# Side-chain requirements of a minibinder against an actinomycete NIPSNAP protein

The target was a NIPSNAP protein from Actinomycetes, or possibly one domain of it: MKFELRTYRASDGKMPALLARFTDHTLAIFARHGMHSVGYWLREDDPSVLVYLLWHEGDPAKNWSDFKVDPDWVAARSASEVDGSLTASIEATFLDPVEALAVGDLPTK

The starting design was a 70-residue minibinder: MTLAEIVSRTFRAIASGELTFDEAAPRMETELERYFEENGISPESQERIRRNIRAAAEEMREYLRRRRRQ

A model of the two together, with the target as the first chain:
Amino acid sequence: MKFELRTYRASDGKMPALLARFTDHTLAIFARHGMHSVGYWLREDDPSVLVYLLWHEGDPAKNWSDFKVDPDWVAARSASEVDGSLTASIEATFLDPVEALAVGDLPTK
Amino acid sequence: MTLAEIVSRTFRAIASGELTFDEAAPRMETELERYFEENGISPESQERIRRNIRAAAEEMREYLRRRRRQ
């Protein structure tokens, strides 16, 4: 089990469209590829920045590879980015849990 | 037909083996040209859409190639 922290900076004025793509398409597509959402947050000091945490069942590299070619994802990305990318930058960091600091079970959706 | 529908139909047909890339490419191009004309898509946006679709197609081609080896 691997955790992945992702930080998206939305392109200027595109955060509403980015969030809509997550709610309308991305979350469900993630889930069917073993990519499970822990939570989604905007930075309080800079709401152009979306931070979210996933946990992966299986191999994250395989999960991303399967996700990237999912016809529903390809379609959603294509349709949402007709006027340019919704994101200006994406950062990703893999994390290992510290069991001594664990507080309860894994979050559910 | 919306852009999302054109893209999802085509990539699903390739992924299932119903169409090869060579069979799918001219069909998608015809549908894209109609969509661009009907919706007044700027030349800059048309190129961006085509570039993004080509990148996705290359990912799918490599993905299917790896799957055949297994």
């Amino acid at each position: 089990m691997k955790f992945e922290l992702r930080t998206y900076r939305a392109s200027d004025g595109k955060m509403p469209a980015l969030l809509a793509r997550f709610t309308d398409h991305t979350l469900a597509i993630f889930a069917r590829h073993g990519m499970h959402s822990v939570g989604y947050w905007l930075r309080e000091d800079d709401p152009s920045v979306l931070v979210y945490l996933l946990w992966h069942e299986g191999d994250p590299a395989k999960n991303w590879s399967d996700f990237k070619v999912d016809p529903d994802w390809v379609a959603a990305r294509s349709a949402s980015e007709v006027d340019g990318s919704l994101t200006a930058s994406i950062e990703a960091t893999f994390l290992d849990p510290v069991e001594a600091l664990a507080v309860g079970d894994l979050p559910t959706k | 037909m919306t852009l999302a529908e054109i893209v999802s139909r085509t990539f699903r047909a390739i992924a299932s083996g119903e169409l090869t890339f060579d069979e799918a490419a001219p069909r998608m191009e015809t549908e894209l040209e109609r969509y661009f004309e009907e919706n007044g898509i700027s030349p800059e946006s048309q190129e961006r859409i085509r570039r993004n679709i080509r990148a996705a197609a290359e990912e799918m081609r490599e993905y299917l190639r790896r799957r055949r080896r297994q």

The site comprised a helical surface and an adjoining loop. From binder helix 1, Val7, Phe11 and Arg12 covered target Pro71, Asp72, Val74 and Ala75. Helix 3 stretched from the target loop at Val82 to target Asp66 and Val69.

All structures and outcomes were computed predictions, and none was verified experimentally. Each round was compared with the baseline, the best design up to that point. Residues belong to the binder unless assigned to the target.

## The central patch and its flanks

Round 1, p.Arg48His + p.Met60Ser, replaced an arginine hydrogen-bonded to the backbone of target Val82 and a methionine resting on target Val69. If tested, this variant should fall far behind the baseline. His48 retained only target Gly84, while Ser60 still met target Val69. Either the lost bond or reduced nonpolar burial could have outweighed new hydrogen bonds elsewhere.

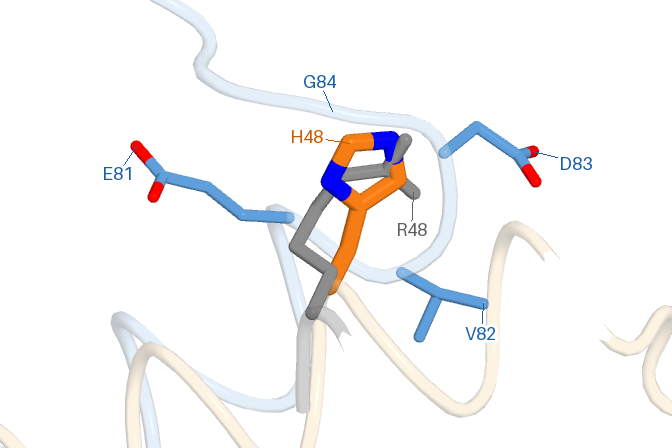
The p.Arg48His substitution (old side chain gray, new orange) beside target Glu81 to Gly84 (blue). Only one of the repeated predictions is pictured each time, with dashes for its possible hydrogen bonds; a bond that most other predictions lack is treated as absent in the text.

Round 2 combined p.Ser8Thr + p.Phe11Leu + p.Arg12Gln. Ser8 had grazed the site, Phe11 had covered target Pro71 and Val74, and Arg12 had formed a salt bridge with target Asp72. With these substitutions in place, the modelled binder appeared to underperform the baseline severely. Leu11 moved onto target Ala75 and Gln12 toward target His25, suggesting that the whole binder had shifted.

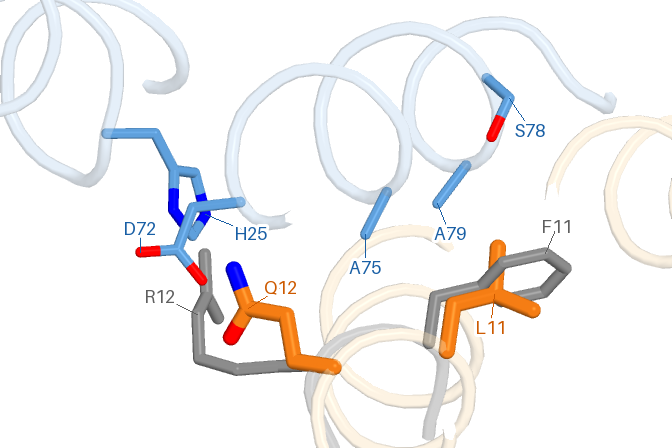
Substitutions p.Phe11Leu + p.Arg12Gln near target His25, Asp72 and Ala75, with the old binder superposed on the new pose.

In round 3, p.Leu3Arg altered a leucine that skimmed target Ser78, Ala79 and Val82. Upon substitution, the complex was predicted to form far less readily. No reliable pose emerged, perhaps because a long, charged side chain suited this largely nonpolar edge poorly.

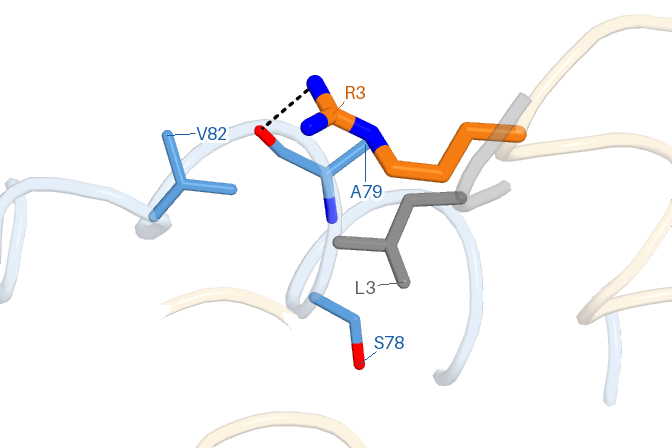
Substitution p.Leu3Arg beside target Ser78, Ala79 and Val82.

Round 4 introduced p.Ser8Gly + p.Ala56Val + p.Glu59Asp. Ala56 had rested on target Val74, while Ser8 and Glu59 made only glancing contacts. In this variant, predicted recognition of the target was poorer. Contacts changed little, but all three replacements have lower helix propensity and may have destabilized the binder.

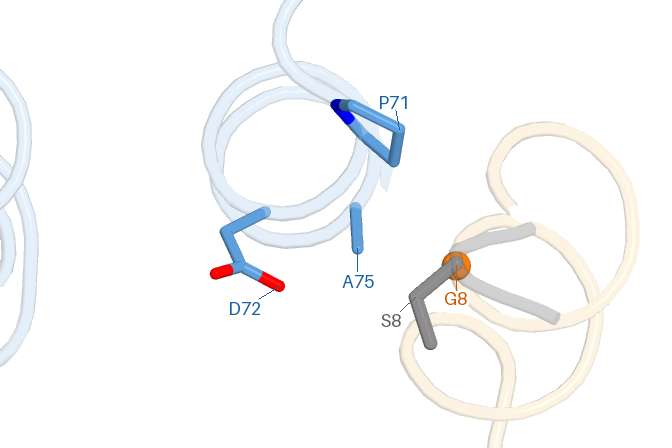
Substitution p.Ser8Gly beside target Pro71, Asp72 and Ala75.

Round 5, p.Phe11Gln, removed the ring covering target Pro71 and Val74. With it, computed affinity fell sharply. Gln11 reached both residues and added a hydrogen bond to the backbone of target Val69, but a polar amide apparently could not replace the aromatic surface.

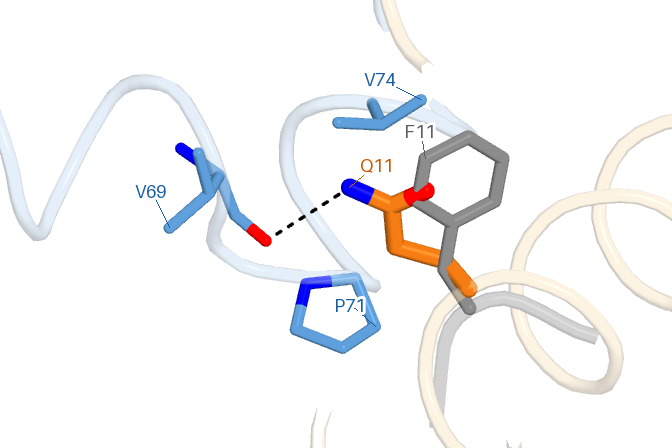
Substitution p.Phe11Gln beside target Val69, Pro71 and Val74.

In round 6, p.Arg12Tyr + p.Arg48Ser exchanged the arginines bonded to target Asp72 and Val82, respectively. Making these changes left predicted binding about the same, and the baseline was retained. Tyr12 lay against target Pro71 and hydrogen-bonded to target Asp72, whereas Ser48 hardly reached the loop. Neither arginine seemed indispensable, although a gain could have masked a loss.

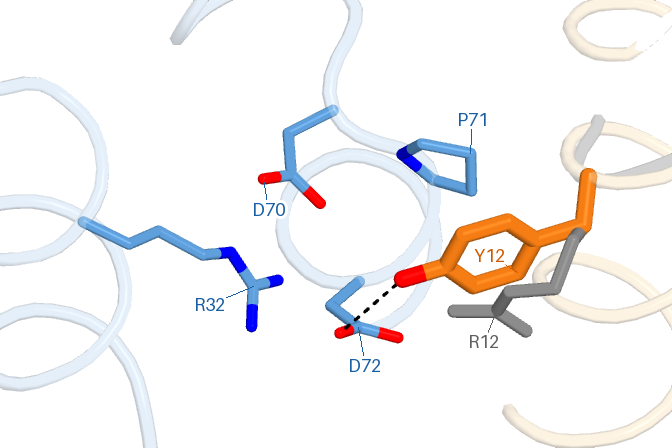
Substitution p.Arg12Tyr beside target Asp70, Pro71 and Asp72.

Round 7, p.Met60Phe, replaced the methionine lying against target Val69. In a test, it would be expected to trail the baseline by a wide margin. The binder could not be placed with confidence, possibly because a rigid ring did not fit where a flexible chain had.

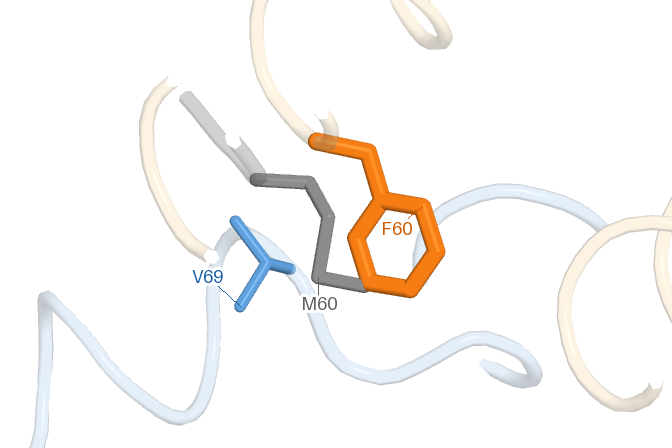
Substitution p.Met60Phe beside target Val69.

Round 8 applied p.Phe11Leu + p.Arg12Gln over target Pro71, Asp72 and Val74, this time keeping Ser8. With this pair in place, the modelled binder appeared much weaker than the baseline. Leu11 kept the ring's partners, and Gln12 hydrogen-bonded to target Asp72. Losing the ring, the salt bridge or both was apparently costly even without Thr8.

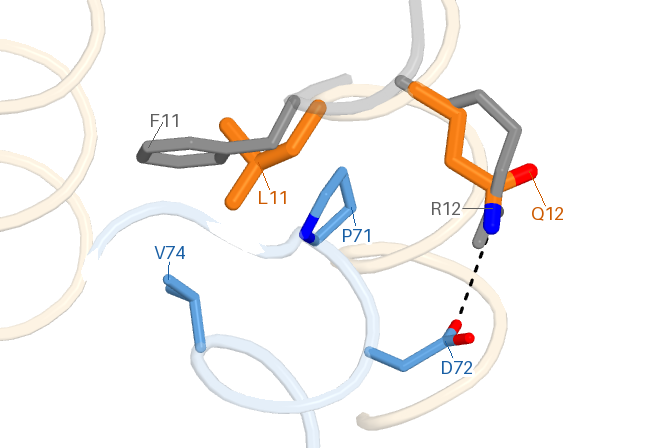
Substitutions p.Phe11Leu + p.Arg12Gln beside target Pro71, Asp72 and Val74.

In round 9, p.Val7Leu + p.Phe11Trp enlarged two residues that shared target Val74. Upon this change, the computed complex formed less readily. Leu7 kept only target Ala75, onto which Trp11 also spread, while Met60 left target Val69 and Tyr63 lost its hydrogen bond to target Asp66. The added bulk probably disturbed the seating of helix 3.

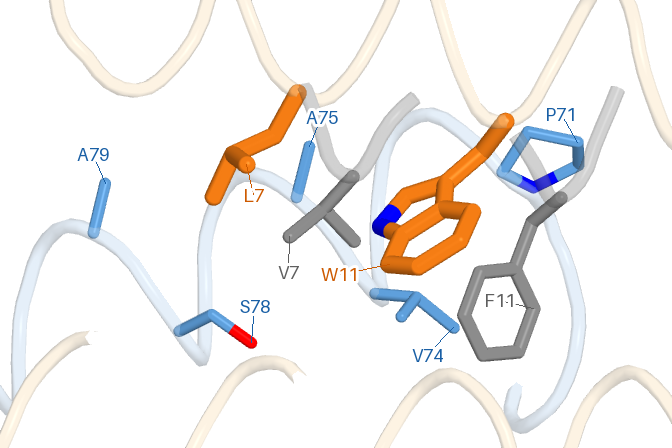
Substitutions p.Val7Leu + p.Phe11Trp beside target Pro71, Val74 and Ala75.

Round 10, p.Ser8Ala, changed a serine that brushed target Pro71, Asp72 and Ala75. In this variant, predicted recognition was better, and it became the baseline. Ala8 made the same light contacts, so these did not explain the gain. Alanine may have steadied the helix or been easier to desolvate.

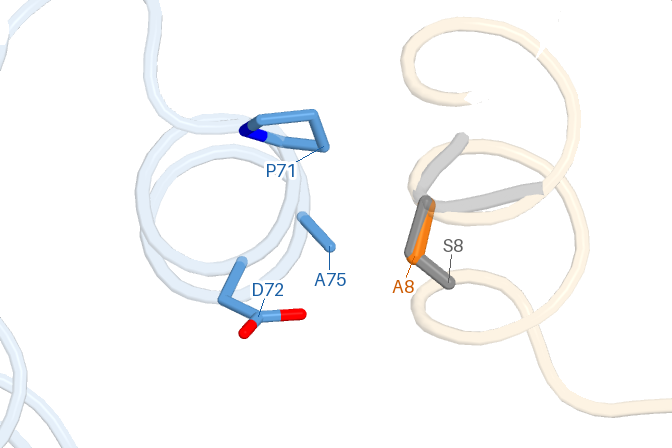
Substitution p.Ser8Ala beside target Pro71, Asp72 and Ala75.

Round 11, p.Phe11Ala, reduced the side chain over target Pro71 and Val74 to a methyl group. With it, predicted affinity fell steeply. No dependable pose was found, consistent with the ring anchoring the interface.

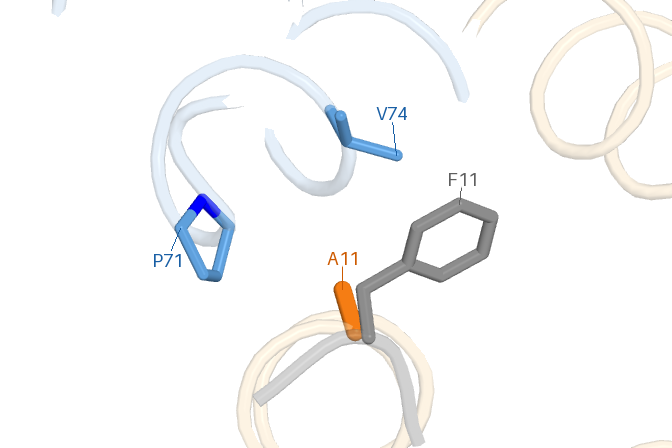
Substitution p.Phe11Ala beside target Pro71 and Val74.

## The ends of helix 1

Round 12 combined p.Ala4Ile + p.Ala15Met + p.Ile53Thr. Ala4 had grazed target Ala75 and Ala79, Ala15 had lacked a steady partner, and Ile53, on helix 3, had skimmed target Ser78. Making these substitutions raised predicted binding, and all three joined Ala8 in the baseline. Ile4 settled against both target alanines, Met15 reached target Val69, and Leu3 engaged target Ala79, while Thr53 remained peripheral. Broader nonpolar coverage was a plausible cause, although no substitution was assessed alone.

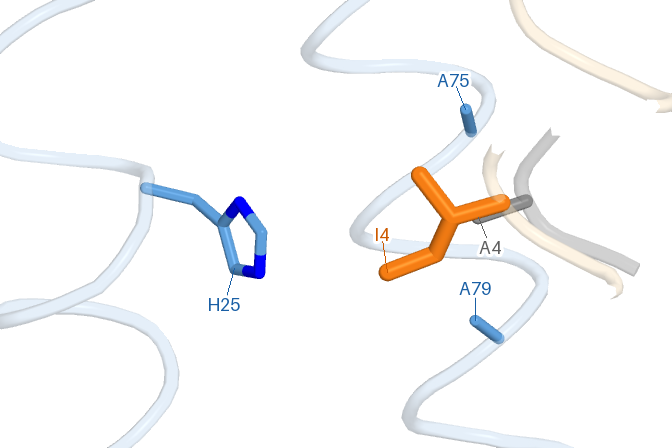
Substitution p.Ala4Ile beside target His25, Ala75 and Ala79.

## Helix 3, from the target loop to target Asp66

Round 13, p.Arg48Gln + p.Ile49Leu, changed two neighbours of target Val82, one bonded to its backbone and the other resting against it. If tested, the variant should come out ahead of the baseline, and both substitutions were carried forward. Gln48 lay against target Val82 without the hydrogen bond, Leu49 spanned target Ser78 and Val82, and Asn52 gained a hydrogen bond to the backbone of target Ser78. Together, the pair may have seated helix 3 more closely.

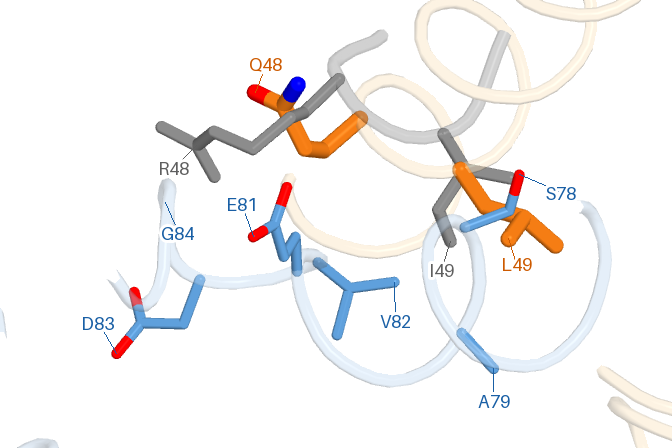
Substitutions p.Arg48Gln + p.Ile49Leu beside target Ser78, Val82 and Asp83.

Round 14 introduced p.Leu49His + p.Asn52Pro + p.Glu59Lys. Leu49 had covered target Ser78 and Val82, Asn52 had bonded to the target backbone at Ser78 and Glu81, and Glu59 had brushed target Lys68 and Val69. With these in place, the modelled binder appeared to underperform greatly, and its pose was uncertain. Proline could have distorted helix 3 and would lack asparagine's bonds, but the histidine, or repulsion between Lys59 and target Lys68, might also have contributed.

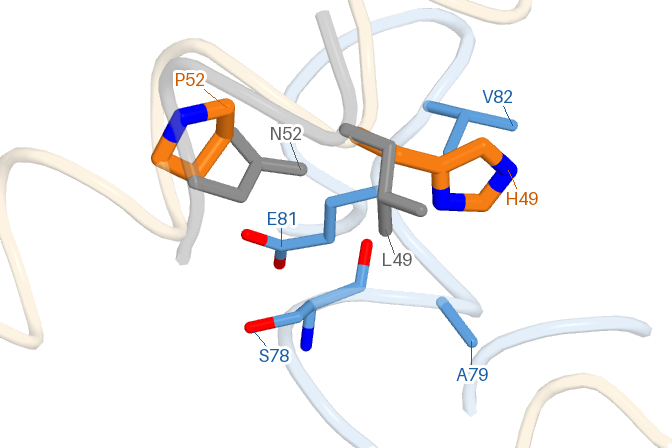
Substitutions p.Leu49His + p.Asn52Pro near target Ser78, Glu81 and Val82, with the variant superposed on the earlier pose.

In round 15, p.Leu49Glu placed a charge where leucine had met target Ser78 and Val82. Upon substitution, the complex was predicted to form about as readily, and the baseline kept Leu49. Glu49 preserved both contacts and hydrogen-bonded to target Ser78, which perhaps offset the cost of its polarity.

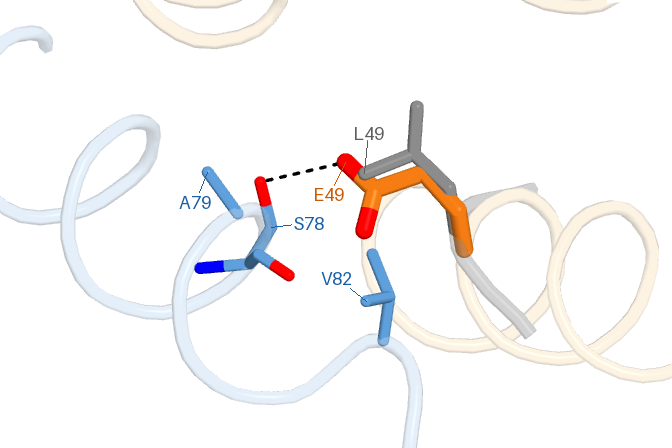
Substitution p.Leu49Glu beside target Ser78, Ala79 and Val82.

Round 16 paired p.Gln48Ile + p.Tyr63Leu. Gln48 had touched target Val82, while Tyr63 had covered target Ser65, Asp66 and Val69 and hydrogen-bonded to the aspartate. In this variant, predicted recognition was far poorer. Ile48 kept its partner, but Leu63 retained only target Val69. This implicated the loss of tyrosine, although the two substitutions were not separated.

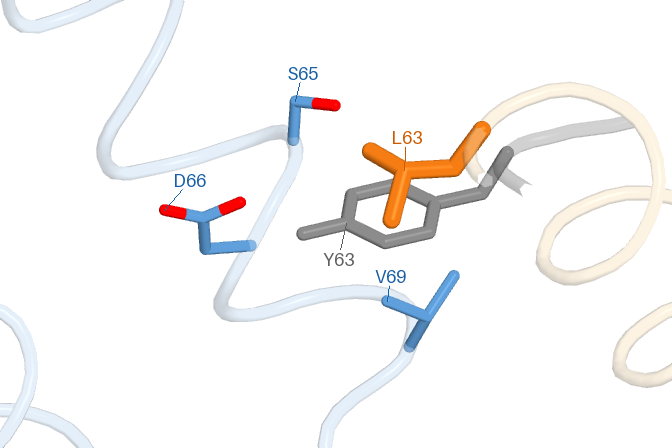
Substitution p.Tyr63Leu beside target Ser65, Asp66 and Val69.

## The interface as a whole

The best design carried p.Ala4Ile + p.Ser8Ala + p.Ala15Met + p.Arg48Gln + p.Ile49Leu + p.Ile53Thr. Its interface was modelled with confidence, and it was predicted to bind far better than the starting design.

Its sequence was: MTLIEIVARTFRAIMSGELTFDEAAPRMETELERYFEENGISPESQEQLRRNTRAAAEEMREYLRRRRRQ

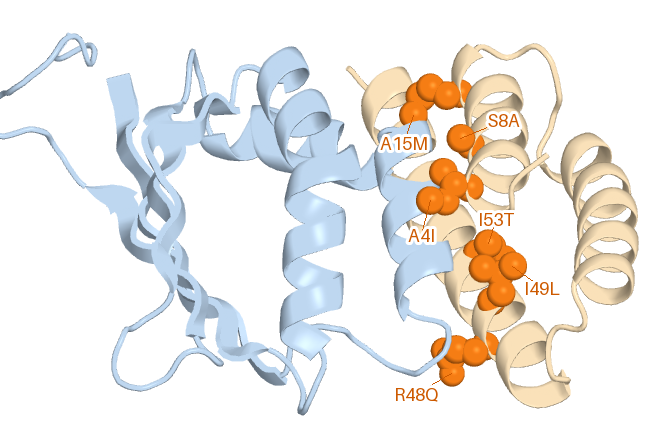
The final complex, with the target pale blue, the binder pale orange and the side chains that differ from the start as orange spheres.

The predictions favored phenylalanine at position 11 over target Pro71 and Val74, alanine at 8, and a partner for target Asp72 at 12, either arginine or possibly tyrosine. Around this centre, they favored nonpolar side chains at 3, 4 and 15, although Ile4 and Met15 were assessed only in combination. Along helix 3, the preferred arrangement placed Gln48, Leu49 and Asn52 by target Ser78 and Val82, flexible Met60 on target Val69, and Tyr63 at target Asp66. Glutamate was tolerated at 49.

The predictions argued against alanine or glutamine at 11, arginine at 3 and phenylalanine at 60. Combined substitutions also cautioned against extra bulk at 7 and 11, removal of Tyr63, and helix-weakening residues such as glycine or proline within either contacting helix.